Shaping a nanobody against tRNA 2-thiouridine synthesizing protein A

The target, from Actinomycetes, possibly one domain of the full protein: MERLPDGAHLLRGGDLGCARLLVLLRQEAKQLPEGAVVHLETSDPIAPIDLPAWCRITGHGYLGPVEDEGVPRYGVRLSPVAKATDPQFPWRVVG

The starting nanobody, numbered sequentially like the target: QVQLVESGGGLVQAGGSLRLSCAASGSTSSIISEGWYRQAPGKERELVAAISNFGGNTYYADSVKGRFTISRDNAKNTVYLQMNSLKPEDTAVYYCAAKLFDTLETYWGQGTQVTVSS

Predicted starting complex, target first:
Amino acid sequence: MERLPDGAHLLRGGDLGCARLLVLLRQEAKQLPEGAVVHLETSDPIAPIDLPAWCRITGHGYLGPVEDEGVPRYGVRLSPVAKATDPQFPWRVVG
Amino acid sequence: QVQLVESGGGLVQAGGSLRLSCAASGSTSSIISEGWYRQAPGKERELVAAISNFGGNTYYADSVKGRFTISRDNAKNTVYLQMNSLKPEDTAVYYCAAKLFDTLETYWGQGTQVTVSS
């Protein structure tokens, strides 16, 4: 995961849709400090609808659209008290 | 598993209006968001409008802002797309789509044709 000058972390989704990008984020976030800010880069047009839903369901913070380089980016703040999710299904809370 | 059934498509003159409906059945309580996509011949499918089941947030493509309105009737498990001031470039097959909590896949309806004539 790429580190940005402002201290945020960039996850480039490439061709991944929002759901698969969140599966990748779950794995990559294991290496991040508590409270890390991640910029999710994706061309998936549903991201501004599905990412806030994911944050509401899990307890992560949605920061909205952030500055990008031609492919939209969306900010999330990872919460140490967020609910755990299924490794394969990001909106499915476990427990 | 959900089934999505679109209706309300048809032929309309430019400047006219249509209302599309997308009735959902099955595991509808698992839906996190629903949207309308369209695909014109020779073009990629594009998201036109979407609505979240969490807080009612909406999205509109720039090409339809101010002309199209998405809304949801939770009692009927139905999402509507009110299309006003239609233009020939709105001609497409319109697809309803849903994203669920427990799948990576998007569920699609079979589509409804909208044709806007000059």

The site is a largely helical patch mixing nonpolar and charged side chains. All three binding loops of the nanobody (CDR1, CDR2 and CDR3) reach it, and framework Leu47 rests against the target's Pro45 and Ile46. Every structure and binding outcome here is computed, and none has been checked by experiment. Each step swaps nanobody residues in the current lead, initially the starting design.

Step 1. What comes of lysine in place of CDR1's Ser33, which hydrogen-bonds to target Asp50, and methionine in place of CDR2's Ala50, which grazes target Ile46 and Ile49? Prediction: This is a much poorer predicted binder, with no reliable placement on the target. Lysine could pair with aspartate in principle, but both newcomers may be too long for these spots.

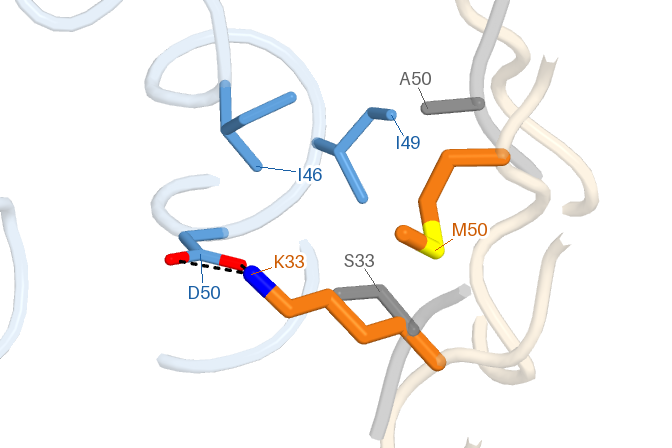
Lysine in place of Ser33 and methionine in place of Ala50 near target Ile46, Ile49 and Asp50, with old side chains gray, new ones orange and target residues blue. In every panel, a dashed line is a polar contact in that particular model; some don't hold up in repeat predictions, and the text doesn't count them.

Step 2. Ala50 sits lightly against target Ile46 and Ile49, while CDR3's Phe101 lies against target Ile57 and Trp91. What about leucine in place of Ala50 and proline in place of Phe101? Prediction: The pair makes a far poorer predicted binder, its position uncertain. Proline removes an aromatic surface and constrains the loop, and leucine may crowd its neighbors.

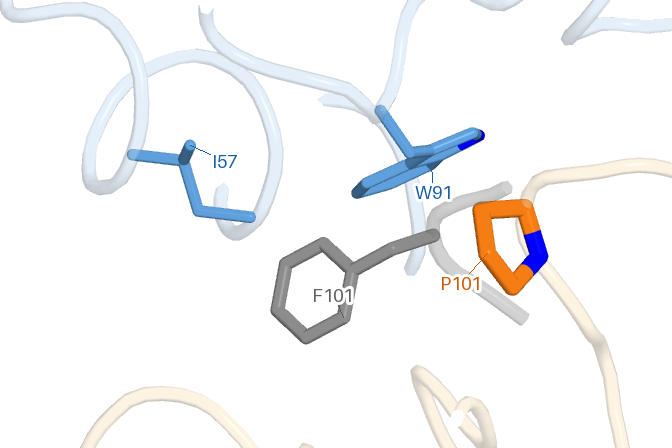
Proline in place of Phe101, with target Ile57 and Trp91.

Step 3. In CDR1, Thr28 has no lasting target contact and Ile32 leans on target Trp91. How do isoleucine in place of Thr28 and methionine in place of Ile32 fare? Prediction: The variant is a comparable predicted binder and is not kept. The pose shifts: Ile28 stays clear, Met32 meets target Asp50 and Trp54, and Asp102's backbone hydrogen-bonds to target Arg26. Contacts with target Trp91, Arg56 and Ala19 are lost, perhaps offsetting the gains.

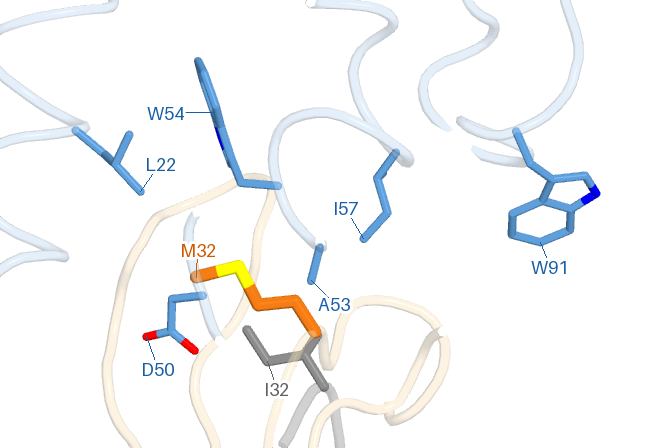
Methionine in place of Ile32, with target Asp50, Trp54 and Trp91.

Step 4. What follows from glutamine in place of CDR2's Gly55, which brushes target Arg56, and glycine in place of CDR3's Asp102, which brushes target Phe89 and Arg92? Prediction: A much poorer predicted binder results, without a dependable pose. Such faint contacts explain little; moving glycines may disturb the loops' shapes.

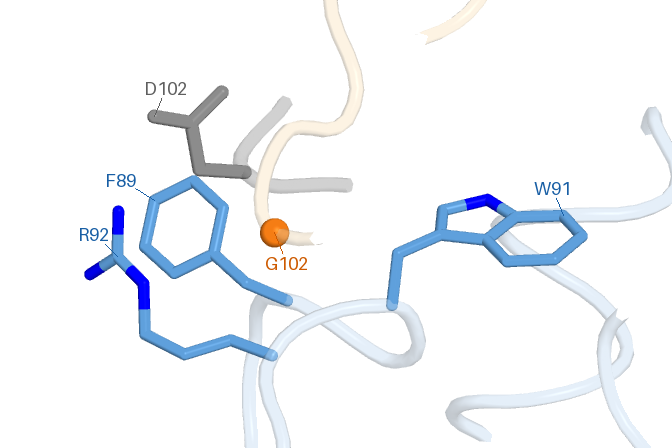
Glycine in place of Asp102, with target Phe89, Trp91 and Arg92.

Step 5. Ile32 contacts target Trp91, and CDR2's Tyr59 covers target Ile49. What happens with threonine in place of Ile32 and phenylalanine in place of Tyr59? Prediction: The design becomes a far poorer predicted binder and cannot be placed reliably. Phenylalanine preserves the ring, so the smaller, more polar threonine is the likelier cause.

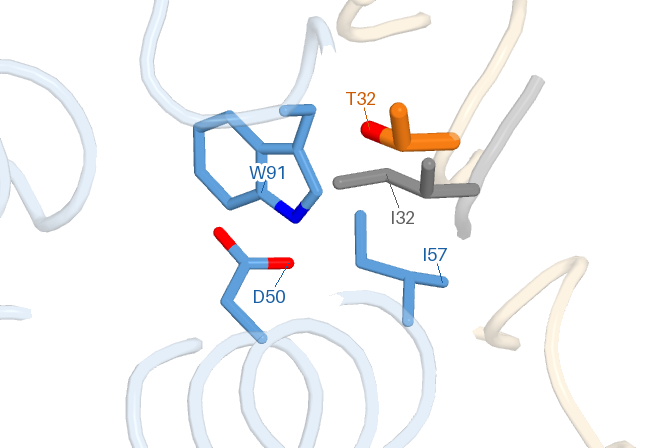
Threonine in place of Ile32, with target Asp50, Ile57 and Trp91.

Step 6. CDR2's Phe54 rests on target Ala53, Arg56 and Ile57, and Asp102 skirts target Phe89 and Arg92. What about asparagine in place of Phe54 and arginine in place of Asp102? Prediction: Together they give a much poorer predicted binder with no settled pose. Asparagine gives up broad nonpolar cover, and the new arginine may be repelled by target Arg92.

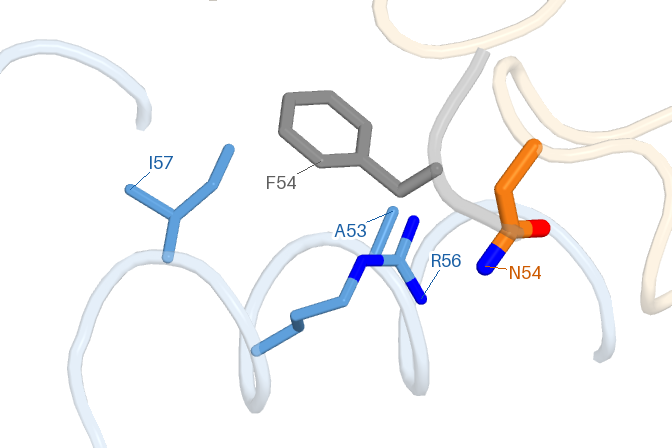
Asparagine in place of Phe54, with target Ala53, Arg56 and Ile57.

Step 7. How do threonine in place of CDR2's Ser52, just touching target Ile49 and Ala53, and leucine in place of CDR3's Lys99, just touching target Ala19 and Asp50, fare? Prediction: The result is a poorer predicted binder, and its placement is doubtful. Branched side chains might fit badly here, but the slight contacts leave the cause open.

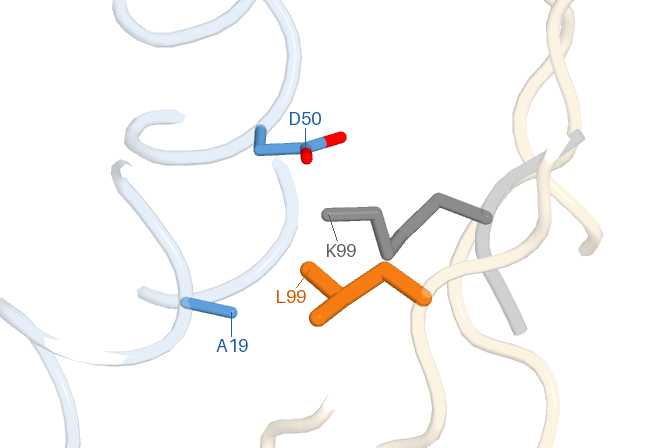
Leucine in place of Lys99, with target Ala19 and Asp50.

Step 8. Tyr59 lies over target Ile49, and Asp102 grazes target Phe89 and Arg92. What comes of phenylalanine in place of Tyr59 and glutamate in place of Asp102? Prediction: This is neither a better nor a poorer predicted binder, so the current lead stays. Both residues keep their predecessors' contacts. Tyrosine's hydroxyl seems dispensable, which strengthens the suspicion of threonine in step 5.

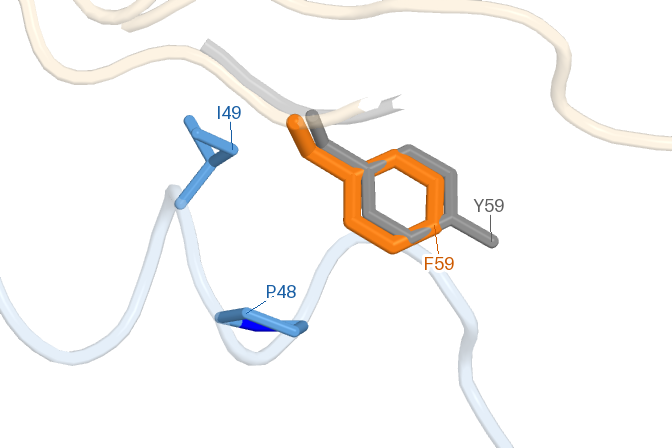
Phenylalanine in place of Tyr59, with target Pro48 and Ile49.

Step 9. Phe54 covers target Ala53, Arg56 and Ile57, while CDR3's Leu104 sits against target Ala19 and Arg20. What about lysine in place of Phe54 and arginine in place of Leu104? Prediction: The swaps yield a far poorer predicted binder, lacking a trustworthy pose. Each puts positive charge near a target arginine, probably a bad exchange for nonpolar contact.

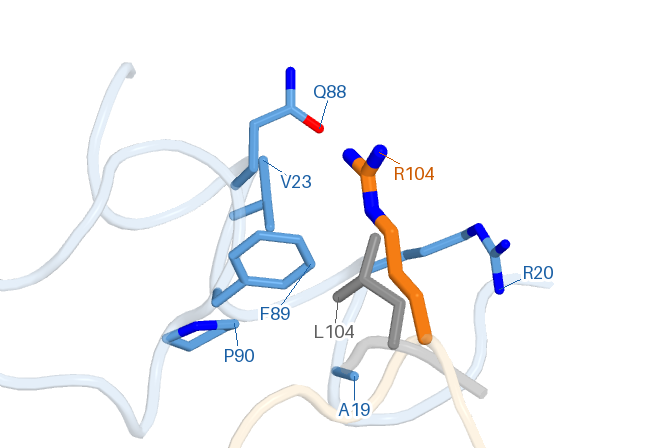
Arginine in place of Leu104, the variant laid onto the earlier design's pose, with target Ala19, Arg20 and Val23.

Step 10. What happens with leucine in place of Ile32, which meets target Trp91, and tryptophan in place of Leu104, which meets target Ala19 and Arg20? Prediction: This variant is a poorer predicted binder. Leu32 reaches target Asp50 and Ala53, Trp104 spreads over target Ala19, Leu22, Asp50, Trp54 and Trp91, and Asp102's backbone hydrogen-bonds to target Arg92. Phe101 loses target Trp91. The bulky ring may displace its neighbors, so wider contact need not mean better fit.

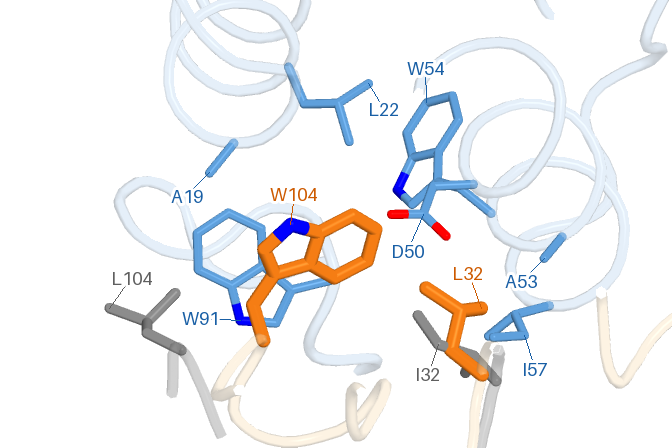
Tryptophan in place of Leu104 and leucine in place of Ile32, the old binder laid onto the new pose, with target Leu22, Asp50, Trp54 and Trp91.

Step 11. Phe54 sits on target Ala53, Arg56 and Ile57, and Leu104 on target Ala19 and Arg20. How do aspartate in place of Phe54 and histidine in place of Leu104 fare? Prediction: They make a much poorer predicted binder that finds no clear position. Negative charge at 54 fares no better than positive, suggesting that nonpolar surface matters at one or both positions.

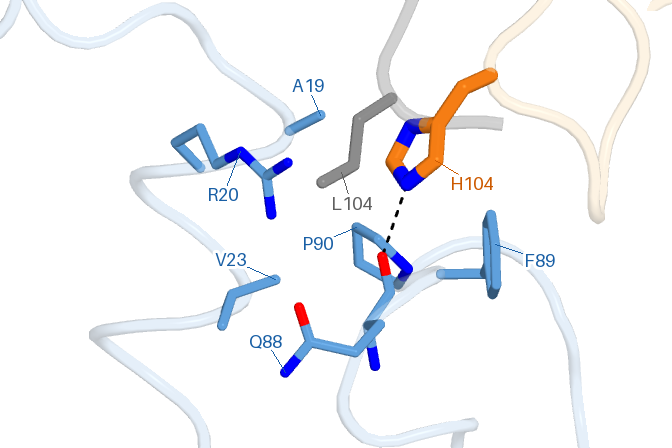
Histidine in place of Leu104, with target Ala19, Arg20 and Val23.

Step 12. In CDR2, Thr58 brushes target Ile49 and Tyr59 presses against it. What follows from isoleucine in place of Thr58 and valine in place of Tyr59? Prediction: The design is about as good a predicted binder as the current lead, which remains. Both contacts persist, so a smaller nonpolar side chain apparently suffices at 59.

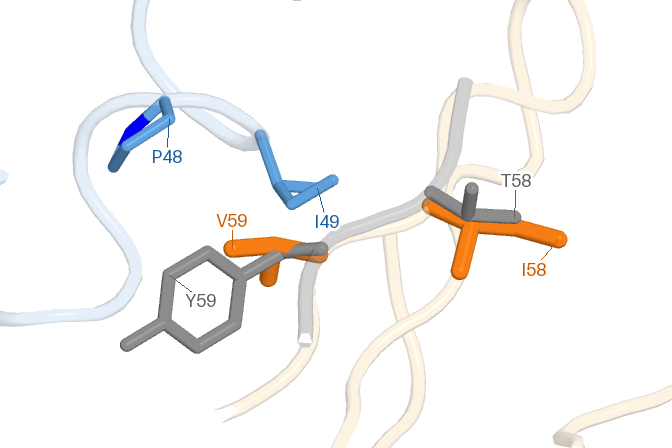
Valine in place of Tyr59 and isoleucine in place of Thr58, with target Pro48 and Ile49.

Step 13. What about serine in place of Ile32, which leans on target Trp91, and leucine in place of Thr58, at the edge of target Ile49? Prediction: A far poorer predicted binder emerges, its pose unresolved. Position 58 has already accepted a nonpolar residue, so suspicion again falls on a small polar side chain at 32.

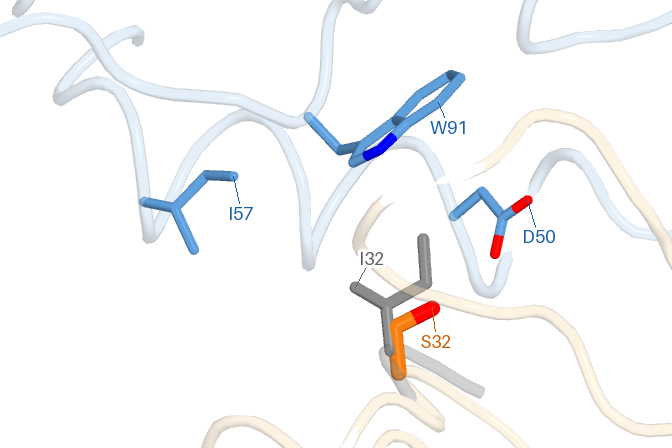
Serine in place of Ile32, with target Asp50, Ile57 and Trp91.

Step 14. Ser33 hydrogen-bonds to target Asp50, and Tyr59 covers target Ile49. What comes of arginine in place of Ser33 and serine in place of Tyr59? Prediction: This is a poorer predicted binder with an uncertain placement. Arginine may be too long for serine's spot, and Ser59 offers little nonpolar surface.

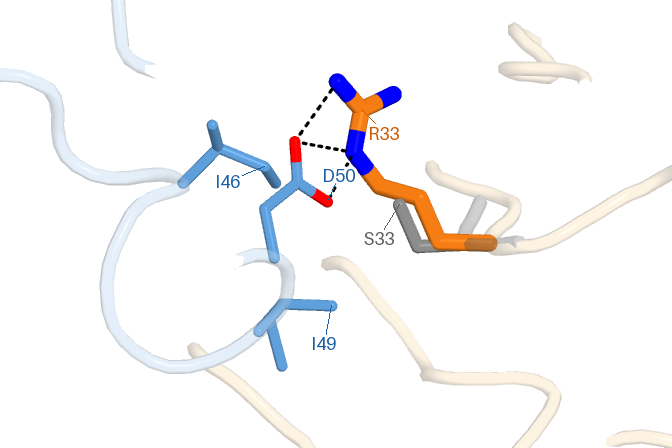
Arginine in place of Ser33, with target Ile46, Ile49 and Asp50.

Step 15. Phe101 contacts target Ile57 and Trp91, while Asp102 skims target Phe89 and Arg92. How do tyrosine in place of Phe101 and isoleucine in place of Asp102 fare? Prediction: The pair gives a poorer predicted binder, with no convincing pose. Either a hydroxyl in nonpolar surroundings or the lost negative charge could be responsible.

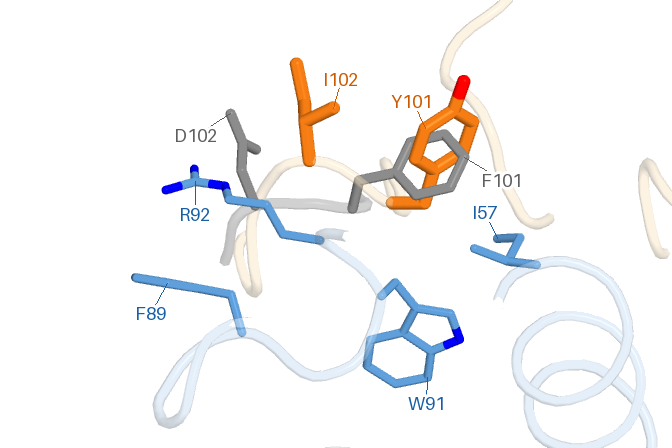
Tyrosine in place of Phe101 and isoleucine in place of Asp102, with target Ile57, Phe89, Trp91 and Arg92.

Step 16. Ile32 rests against target Trp91, and Lys99 grazes target Ala19 and Asp50. What happens with methionine in place of Ile32 and threonine in place of Lys99? Prediction: This is a much better predicted binder and becomes the current lead. Met32 lies against target Asp50 and Trp54, and Thr99 keeps lysine's light contacts. Tyr59 gains target Pro45, and the backbones of Asp102 and Leu104 hydrogen-bond to target Arg26 and Arg20, respectively. Packing against target Trp91, Arg56 and Ala19 fades. Methionine brought no net gain in step 3, so the shorter threonine may help this arrangement settle, though neither swap is tested alone.

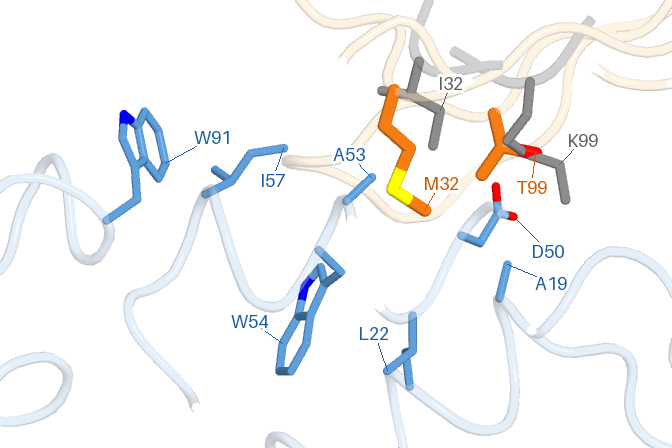
Methionine in place of Ile32 and threonine in place of Lys99, with target Ala19, Asp50, Trp54 and Trp91.

Step 17. What about isoleucine in place of Thr58, which brushes target Ile49, and asparagine in place of CDR3's Leu100, which makes no consistent target contact? Prediction: The outcome is a far poorer predicted binder. Contacts at both positions are unchanged, but Phe101 regains target Trp91 and Leu104's backbone loses its bond to target Arg20. Since step 12 tolerates Ile58, Leu100 may be supporting the loop's shape.

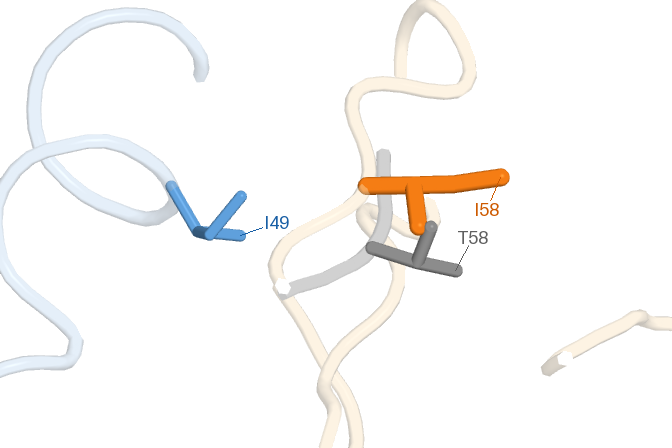
Isoleucine in place of Thr58, with target Ile49.

Step 18. In CDR2, Phe54 now covers target Ala53 and Ile57, and Asn57 grazes target Ile49. What follows from tyrosine in place of Phe54 and glutamate in place of Asn57? Prediction: The swaps make a better predicted binder, which takes over as the current lead. The same contacts remain, so they do not explain the gain. Tyrosine preserves the ring, and glutamate might complement nearby target Arg56.

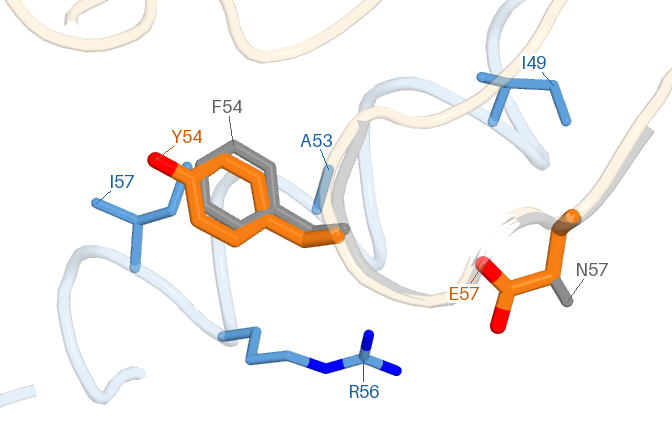
Tyrosine in place of Phe54 and glutamate in place of Asn57, with target Ile49, Ala53, Arg56 and Ile57.

Step 19. In CDR3, Phe101 lies against target Ile57 and Thr106 brushes target Ala19. How do tyrosine in place of Phe101 and arginine in place of Thr106 fare? Prediction: This is a poorer predicted binder, and the current lead stands. Tyr101 keeps its partner, while Arg106 only skims target Asp44, Ile46 and Asp50. Both variants with Tyr101 lose ground, hinting at an unwelcome hydroxyl, though arginine could also be responsible.

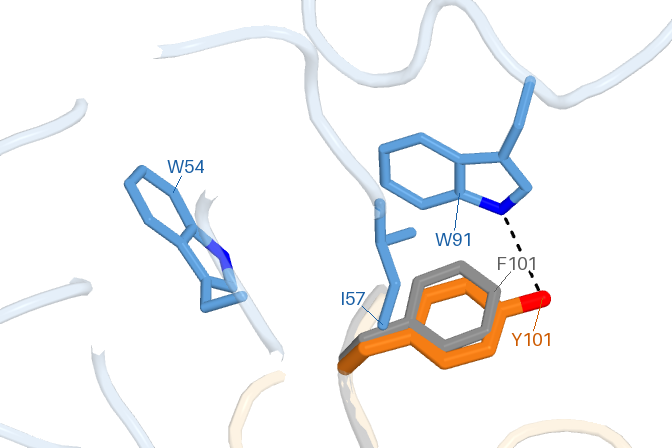
Tyrosine in place of Phe101, with target Trp54, Ile57 and Trp91.

The best design carries Met32, Tyr54, Glu57 and Thr99 from steps 16 and 18. It is a far better predicted binder than the start, with a confidently modeled interface.

Its sequence: QVQLVESGGGLVQAGGSLRLSCAASGSTSSIMSEGWYRQAPGKERELVAAISNYGGETYYADSVKGRFTISRDNAKNTVYLQMNSLKPEDTAVYYCAATLFDTLETYWGQGTQVTVSS

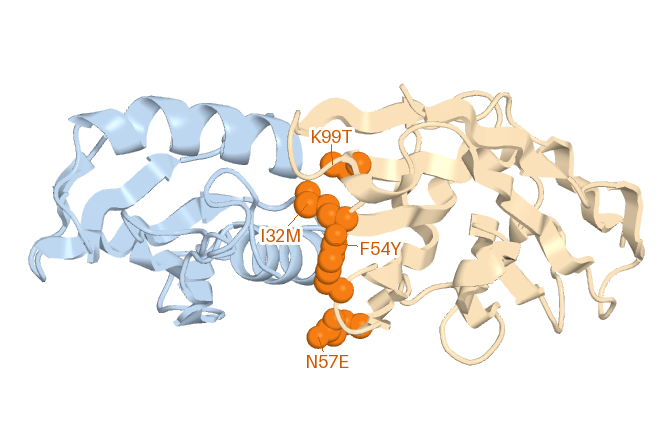
The final complex, with the target pale blue, the nanobody pale orange and side chains that differ from the start as orange spheres.

The predictions favor nonpolar cover across this site, supported by a few hydrogen bonds. On the nanobody, that means methionine at 32 against target Asp50 and Trp54, paired with threonine at 99, and small Ser33 bonding to target Asp50. An aromatic ring at 54, best as tyrosine alongside Glu57, covers target Ala53 and Ile57, and Phe101 also meets that isoleucine. Leu47, compact Ala50 and a largely nonpolar residue at 59 cover target Pro45, Ile46 and Ile49. Leu104 fits against target Leu22, Val23 and Arg26, while the backbone at 102, where an acidic residue fares best, bonds to that arginine.

The predictions disfavor small polar residues at 32, long basic ones at 33, bulk at 50, loss of the ring at 54, and replacement of Leu100, Phe101 or Leu104. Because every swap comes paired with another, these preferences remain inferences.